Scientist: The target is an antibiotic biosynthesis monooxygenase from Roseobacteraceae: MILEIVRITVKEGTGDAFVQAMDEAMPLFKATEGCHGIEVLRSFEHPRHYFCLVKWDDVEAHTEKFQKSPDYKKLFNLIGATIEGEIETSHCEFLLRST

The starting nanobody is: QVQLVETGGGLVQAGGSLRLSCVASGGTDSINDIGWFRQAPGKERDFVAGIQWIRGRTYYQDSVKGRFTISRDNAKNTVYLQMNSLKPEDTAVYYCKARWLDEDEPGRFDSVWGRGTLVTVSS

Predicted structure:
């Protein structure tokens, strides 16, 4: 199991619209084989920066299944108009956890 | 492949109105969104308003909310910017921009700009 971390910058004045669009997009993630959840965060330091945290079985569940599916285009039909510039993505392994 | 032409710019007094048009041609079926941007002398291009191509949801910069309205005529492949209660601060070259998902790089958009149309608001 891995974590995808995505940083998204939104256009000025579009933050609430981005959050609403992401809420509408959540079923697309839930329907994808190998996706175990998504969280959407907003930075306090940079209010136009949002983070999407997505748990996948492996990197290929994201890059070979989700990104190559029709749902990838549907996602950007929902959120794309609010996005400024390019999305920054990292795939991370879990090393330490306090539970 | 996608081409954009803006029209409707001109000189107007403060408190006046103008309607800008952006006509899209070429491979318009792949467009994700169209937006209006403006560039004042010595400044960068700033986002003004945007519209989703398929769903039609609209977005505005805070400074133009309630004064500007973006709309689309599906039959004419045209996006409009209705600008009301114009202020001298709205003086700029206005550009439309179309974006679509890059087929090769996930999360990246390709884009094209129009030539721009000058709006001058006199005080």
């Amino acid at each position: 199991m891995i974590l995808e971390i995505v940083r998204i910058t939104v256009k000025e004045g579009t933050g609430d619209a981005f959050v609403q669009a992401m809420d509408e997009a959540m079923p697309l993630f839930k329907a994808t084989e190998g996706c175990h959840g998504i969280e959407v965060l907003r930075s306090f330091e940079h209010p136009r920066h949002y983070f999407c945290l997505v748990k996948w079985d492996d990197v290929e569940a994201h890059t070979e299944k989700f990104q190559k599916s029709p749902d990838y285009k549907k996602l950007f039909n929902l959120i794309g108009a609010t996005i400024e510039g390019e999305i920054e993505t990292s795939h991370c392994e879990f090393l330490l956890r306090s539970t | 492949q996608v081409q954009l032409v803006e029209t409707g710019g001109g000189l107007v007094q403060a408190g006046g109105s103008l309607r800008l048009s952006c006509v899209a041609s070429g491979g318009t079926d792949s467009i994700n969104d169209i937006g209006w941007f403006r560039q004042a002398p010595g400044k960068e291009r700033d986002f003004v308003a945007g519209i989703q191509w398929i769903r039609g949801r609209t977005y505005y910069q805070d400074s133009v909310k309630g004064r500007f309205t973006i709309s689309r005529d599906n039959a004419k492949n045209t996006v409009y910017l209705q600008m009301n209660s114009l202020k001298p601060e709205d003086t700029a070259v206005y550009y439309c921009k179309a974006r679509w998902l890059d087929e090769d790089e996930p999360g990246r958009f390709d884009s094209v700009w129009g030539r721009g149309t000058l709006v001058t608001v006199s005080s």

Colleague: Every structure and binding effect here is computed, not measured.

Scientist: Numbering sequentially along each chain, what does the binder replacement D33N do? This CDR1 aspartate rests against target A81.

Colleague: The design is predicted to bind much more weakly than its parent, the starting nanobody. No reliable complex emerges, so there are no contacts to explain why.

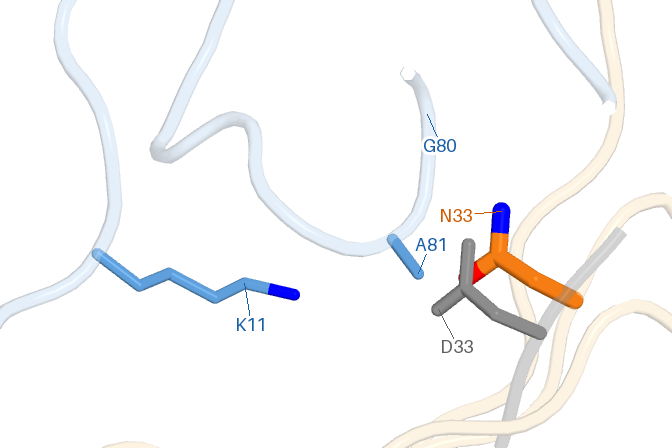
Binder D33N near target K11, G80 and A81, with the old side chain gray, the new one orange and target residues blue. Throughout, dashed lines are the polar contacts of just the one model drawn; some don't hold up in repeat predictions, and the text doesn't count them.

Scientist: What about Y59F+P106H? Y59 in CDR2 lies against target A17, A81 and T82, and P106 in CDR3 touches target Q67.

Colleague: Predicted binding is weaker. Both positions keep their partners, while F59 adds target T14 and H106 adds target Y72. Losing the tyrosine hydroxyl or proline's rigidity could outweigh those gains.

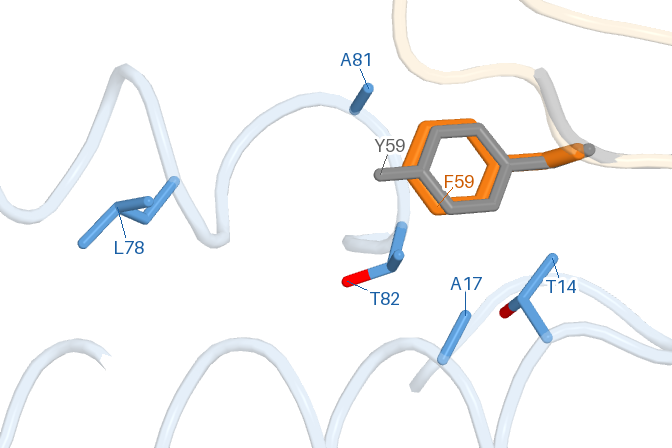
Binder Y59F among target T14, A17, A81 and T82.

Scientist: And Y59Q alone, replacing the ring against target A17, A81 and T82?

Colleague: It is predicted to bind far more weakly, with no dependable placement on the target. A flexible, polar glutamine probably cannot cover these small helical residues as a flat ring does.

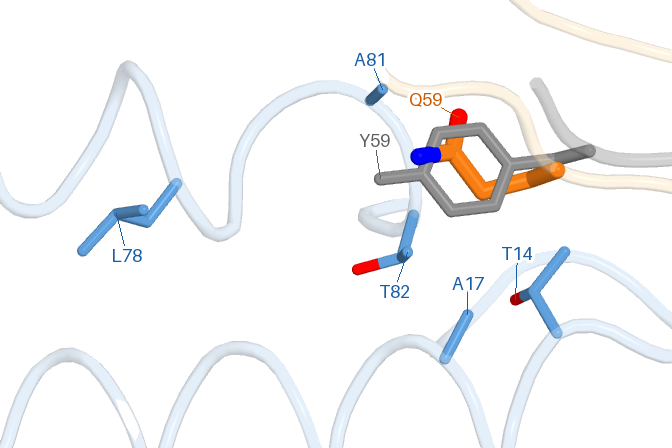
Binder Y59Q among target T14, A17, A81 and T82.

Scientist: How does N32R+R99E fare? N32 in CDR1 grazes target F76, N77, G80 and A81. R99 in CDR3 hydrogen-bonds to the target backbone at G80 and I83, but sits near the target's similarly charged K11.

Colleague: Binding is expected to be much weaker. The complex is too uncertain to interpret, and neither replacement can be blamed individually.

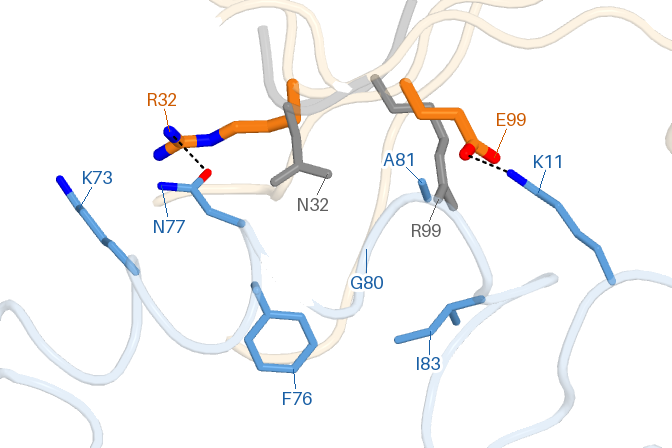
Binder N32R+R99E near target K11, F76, G80 and I83.

Scientist: What of I54E+R99S? I54 in CDR2 only brushes target N77, and R99 has those backbone bonds beside target K11.

Colleague: This design is predicted to bind more tightly and becomes the parent. E54 hydrogen-bonds to target N77, S99 has no lasting contact, and binder R108 loses its salt bridge to target E86. The new bond, relief of repulsion with K11, or both may be responsible.

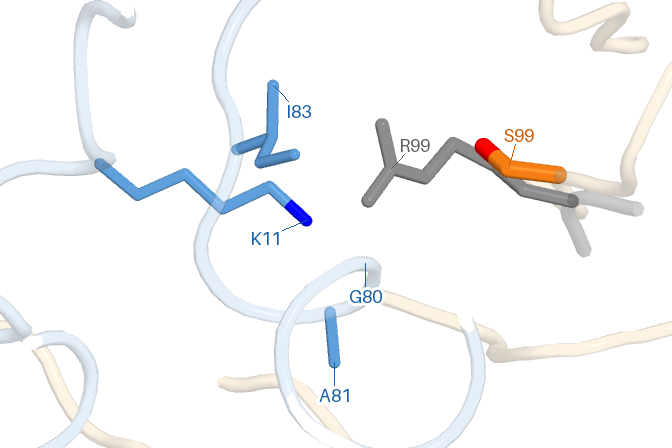
Binder R99S near target K11, G80 and I83.

Scientist: What happens with R55N+S99E+F109L? In this parent, neither R55 in CDR2 nor S99 engages the target steadily, while F109 in CDR3 touches target F76 and I87.

Colleague: Predicted binding is tighter, and all three replacements carry forward. N55 hydrogen-bonds to the backbone of target N77, E99 forms a salt bridge with target K11, and L109 meets target G80. Pairing opposite charges plausibly helps, though its share is not isolated. Evidently E99 is acceptable here, despite the N32R+R99E result.

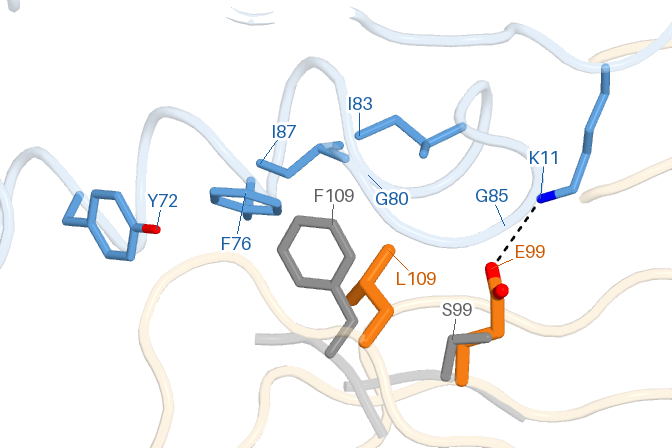
Binder S99E+F109L near target K11, F76, G80 and I87.

Scientist: And Q52H+Y59M? Q52 in CDR2 touches target N77 and hydrogen-bonds to its backbone, while Y59 covers target A17, A81 and T82.

Colleague: The pair is predicted to bind much more weakly. H52 adds backbone bonds to target G80 and A81, but M59 loses target A17. Removing the tyrosine ring may cost more than the bonds repay, or the rigid histidine may fit poorly.

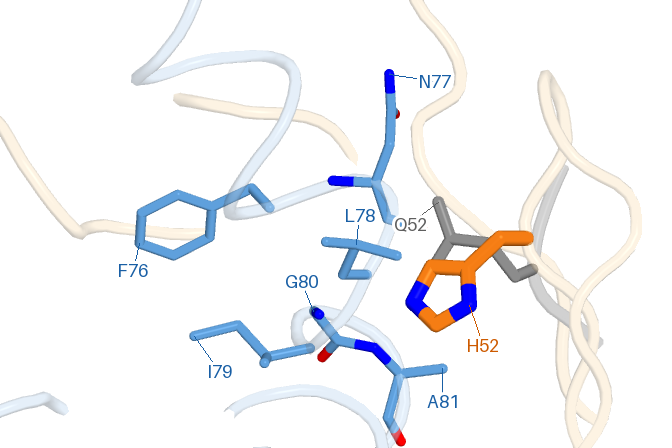
Binder Q52H near target N77, L78, G80 and A81.

Scientist: What does N32H+L109Y do? N32 skims target F76, N77, G80 and A81, and L109 rests on G80.

Colleague: Modelled binding is far weaker. H32 settles against target G80 and A81, and Y109 keeps G80, but binder Q52 and E54 lose their packing with target N77. The larger rings may shift the binder along this helix.

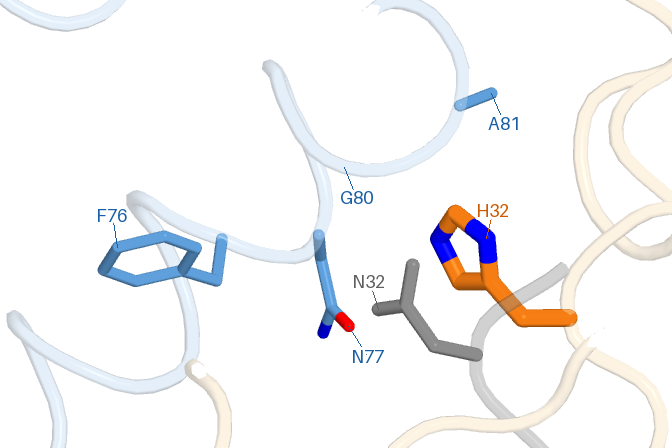
Binder N32H near target F76, N77, G80 and A81.

Scientist: How about Y59I, where the ring meets target A17, A81 and T82?

Colleague: That design is predicted to bind much more weakly. I59 touches target T14, A81 and T82 but misses A17, and binder Q61 leaves target E12. This single replacement suggests that hydrophobicity is insufficient without tyrosine's shape and reach.

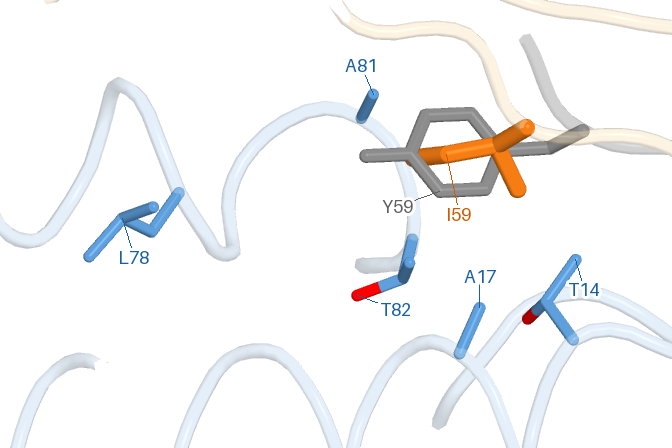
Binder Y59I among target T14, A17, A81 and T82.

Scientist: Take Q52N+R57K+L101F. Q52 bonds to target N77, R57 in CDR2 forms a salt bridge with target E24, and L101 in CDR3 lies against target Y72 and F76.

Colleague: Much weaker binding is predicted. N52 keeps the bond and K57 the salt bridge, but F101 loses target Y72 and binder Y59 slips off target A17. Even these conservative replacements seem to disturb the geometry when combined.

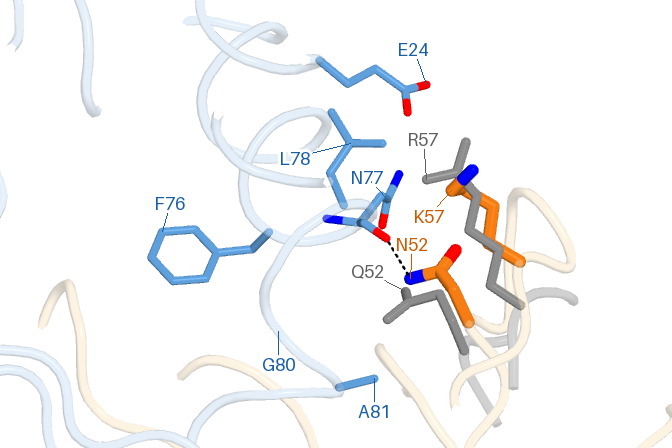
Binder Q52N+R57K near target E24, N77 and L78.

Scientist: What about Y59S+G107Q+L109V? Y59 covers target A17, A81 and T82, the backbone of CDR3's G107 hydrogen-bonds to target Y72, and L109 touches target G80.

Colleague: It is predicted to bind far more weakly. S59 touches only target T14, Q107 bonds to target Q67 instead of Y72, and V109 moves to target F76. Lost ring coverage and a rearranged CDR3 are both plausible causes.

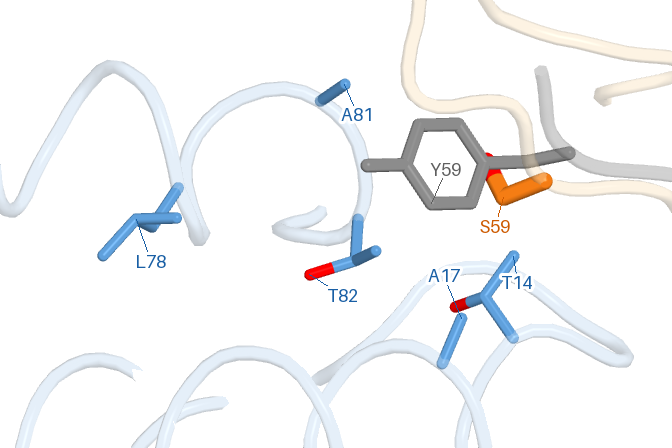
Binder Y59S among target T14, A17, A81 and T82.

Scientist: And N32T+R57N+L109F? N32 lightly touches the target helix around F76, R57 pairs with target E24, and L109 meets target G80.

Colleague: The computed result is much weaker binding. T32 remains marginal and F109 adds target F76, but N57 holds no stable contact. The missing salt bridge is a likely cost, since asparagine is short and neutral, although the other replacements could contribute.

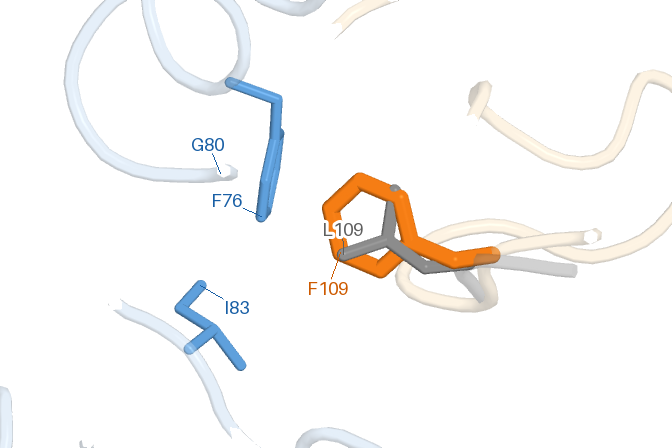
Binder L109F near target F76, G80 and I83.

Scientist: How does D33W+G107Q fare? D33 touches target A81, and G107 has its backbone bond to target Y72.

Colleague: This design is predicted to bind much more weakly. W33 adds contacts with target K11 and G80, Q107 bonds to target T89 instead, and binder L109 loses G80. Tryptophan may crowd the site, or the loop may need glycine's flexibility.

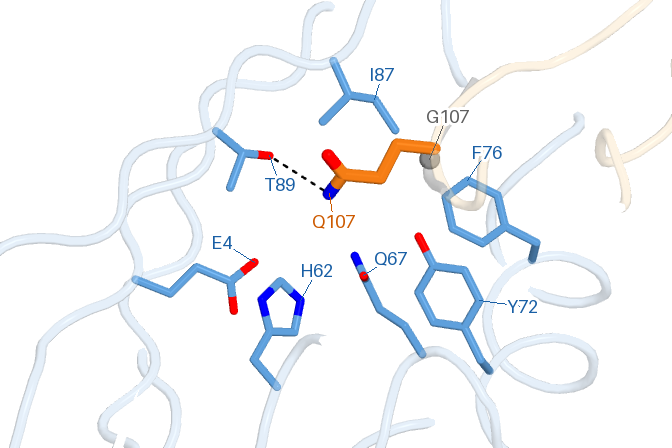
Binder G107Q near target Q67, Y72 and T89.

Scientist: What does D33S do at that same contact with target A81?

Colleague: It is predicted to bind more tightly, making it the new parent. S33 still touches A81, while binder N32 gains a hydrogen bond to the target backbone at F76, and binder Q52 gains them at G80 and A81. The smaller side chain probably lets its neighbors settle against the helix, which the roughly aspartate-sized asparagine would not.

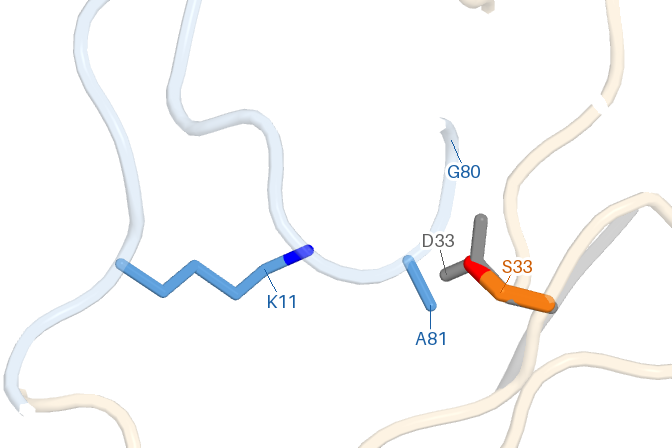
Binder D33S near target K11, G80 and A81.

Scientist: What of N32Y+Y59Q+L109F? N32 now bonds to target F76, Y59 covers target T14, A17, A81 and T82, and L109 contacts target F76, G80 and I83.

Colleague: Binding is expected to be far weaker. Y32 trades its bond for contact with target G80, Q59 loses both alanines, and F109 touches target F76 and I87. Binder Q52 also loses its bonds to target N77 and G80. Given its earlier result alone, Y59Q probably contributes.

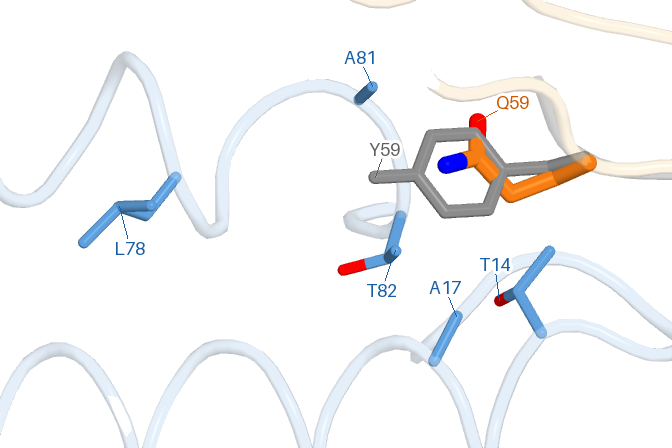
Binder Y59Q among target T14, A17, A81 and T82.

Scientist: And N55H+L101E? In this parent, N55 only brushes target N77 and L78, while L101 lies against target Y72 and F76.

Colleague: The design is predicted to bind more weakly. H55 bonds to the backbone of target N77, and E101 keeps both aromatic partners and bonds to Y72. However, binder N32 and Q52 lose backbone bonds to target F76 and N77, respectively. Those losses, or placing a charge against aromatic rings, may explain it.

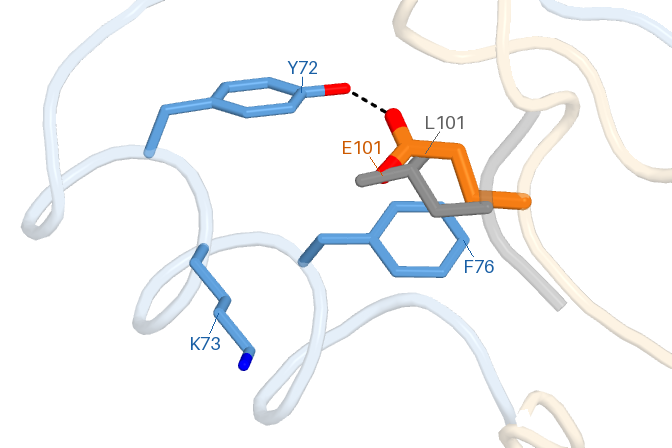
Binder L101E near target Y72, K73 and F76.

Scientist: What happens with N32V+S33P+L109V? N32 bonds to target F76, S33 touches target A81, and L109 meets target F76, G80 and I83.

Colleague: Predicted binding is much weaker, and no trustworthy complex is available to show why. Proline might distort CDR1, while valine lacks both asparagine's polar group and leucine's reach.

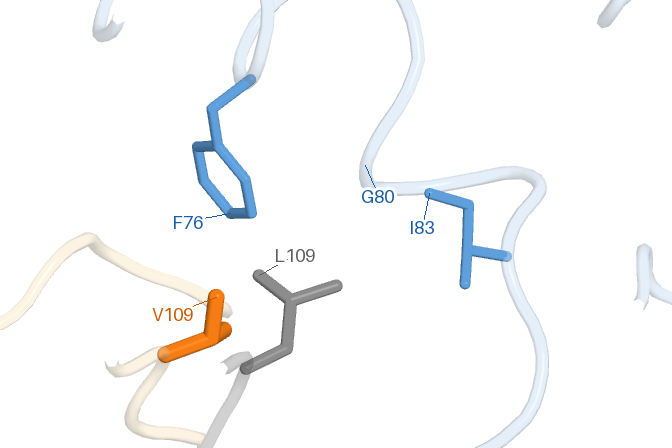
Binder L109V near target F76, G80 and I83.

Scientist: How about Y59I+P106F+L109G? Y59 covers target T14, A17, A81 and T82, P106 touches target Q67 and Y72, and L109 meets target F76, G80 and I83.

Colleague: It is predicted to bind far more weakly. I59 again misses A17, F106 moves to target I87 and T89, and G109 makes no lasting contact. Binder L101 and G107 also release target Y72, suggesting that a displaced CDR3 compounds the loss of tyrosine.

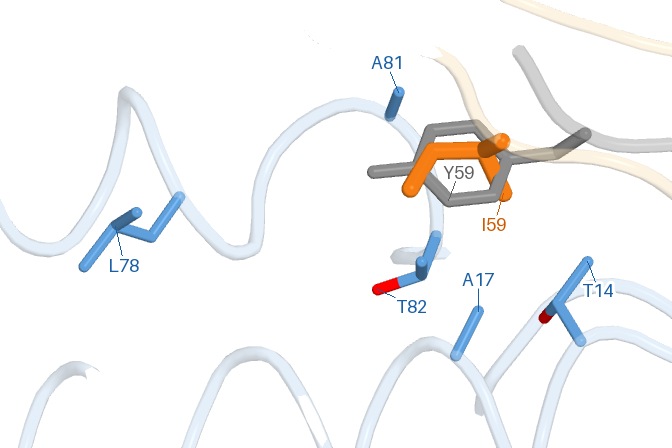
Binder Y59I among target T14, A17, A81 and T82.

Scientist: Which design is best overall?

Colleague: The one carrying D33S+I54E+R55N+R99E+F109L, which has a confidently modelled interface and is predicted to bind much more tightly than the start: QVQLVETGGGLVQAGGSLRLSCVASGGTDSINSIGWFRQAPGKERDFVAGIQWENGRTYYQDSVKGRFTISRDNAKNTVYLQMNSLKPEDTAVYYCKAEWLDEDEPGRLDSVWGRGTLVTVSS

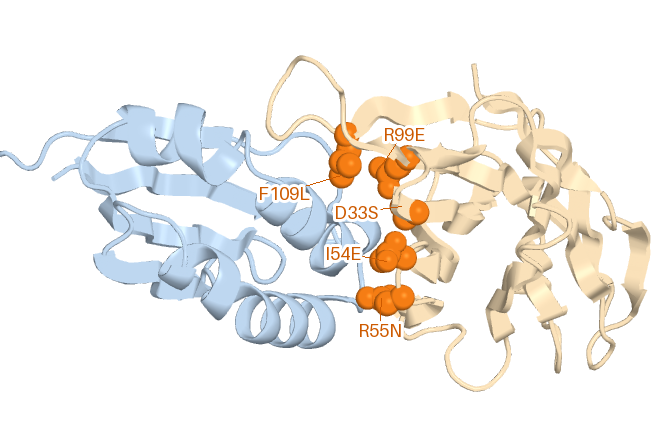
The final complex, with the target pale blue, the binder pale orange and side chains that differ from the start as orange spheres.

Scientist: What does this target want from a binder?

Colleague: The predictions favor a close fit along the target helix from F76 to T82. The clearest evidence, from single replacements, supports tyrosine at binder position 59, spanning target T14, A17, A81 and T82, and a small serine at 33. The amides of binder N32 and Q52 supply hydrogen bonds to that helix's backbone.

Evidence from combined replacements is less certain. It favors opposite charges, with binder E99 facing target K11 and binder R57 facing target E24, and polar binder residues at 54 and 55 near target N77. In CDR3, leucines at 101 and 109 cover the hydrophobic surface around target F76, while P106 and G107 hold the loop beside target Y72.

The predictions discourage replacing binder Y59, adding bulk at 32 or 33, shortening L109 or giving up the salt bridge at 57. Extra contacts often accompany weaker predicted binding when established ones are lost.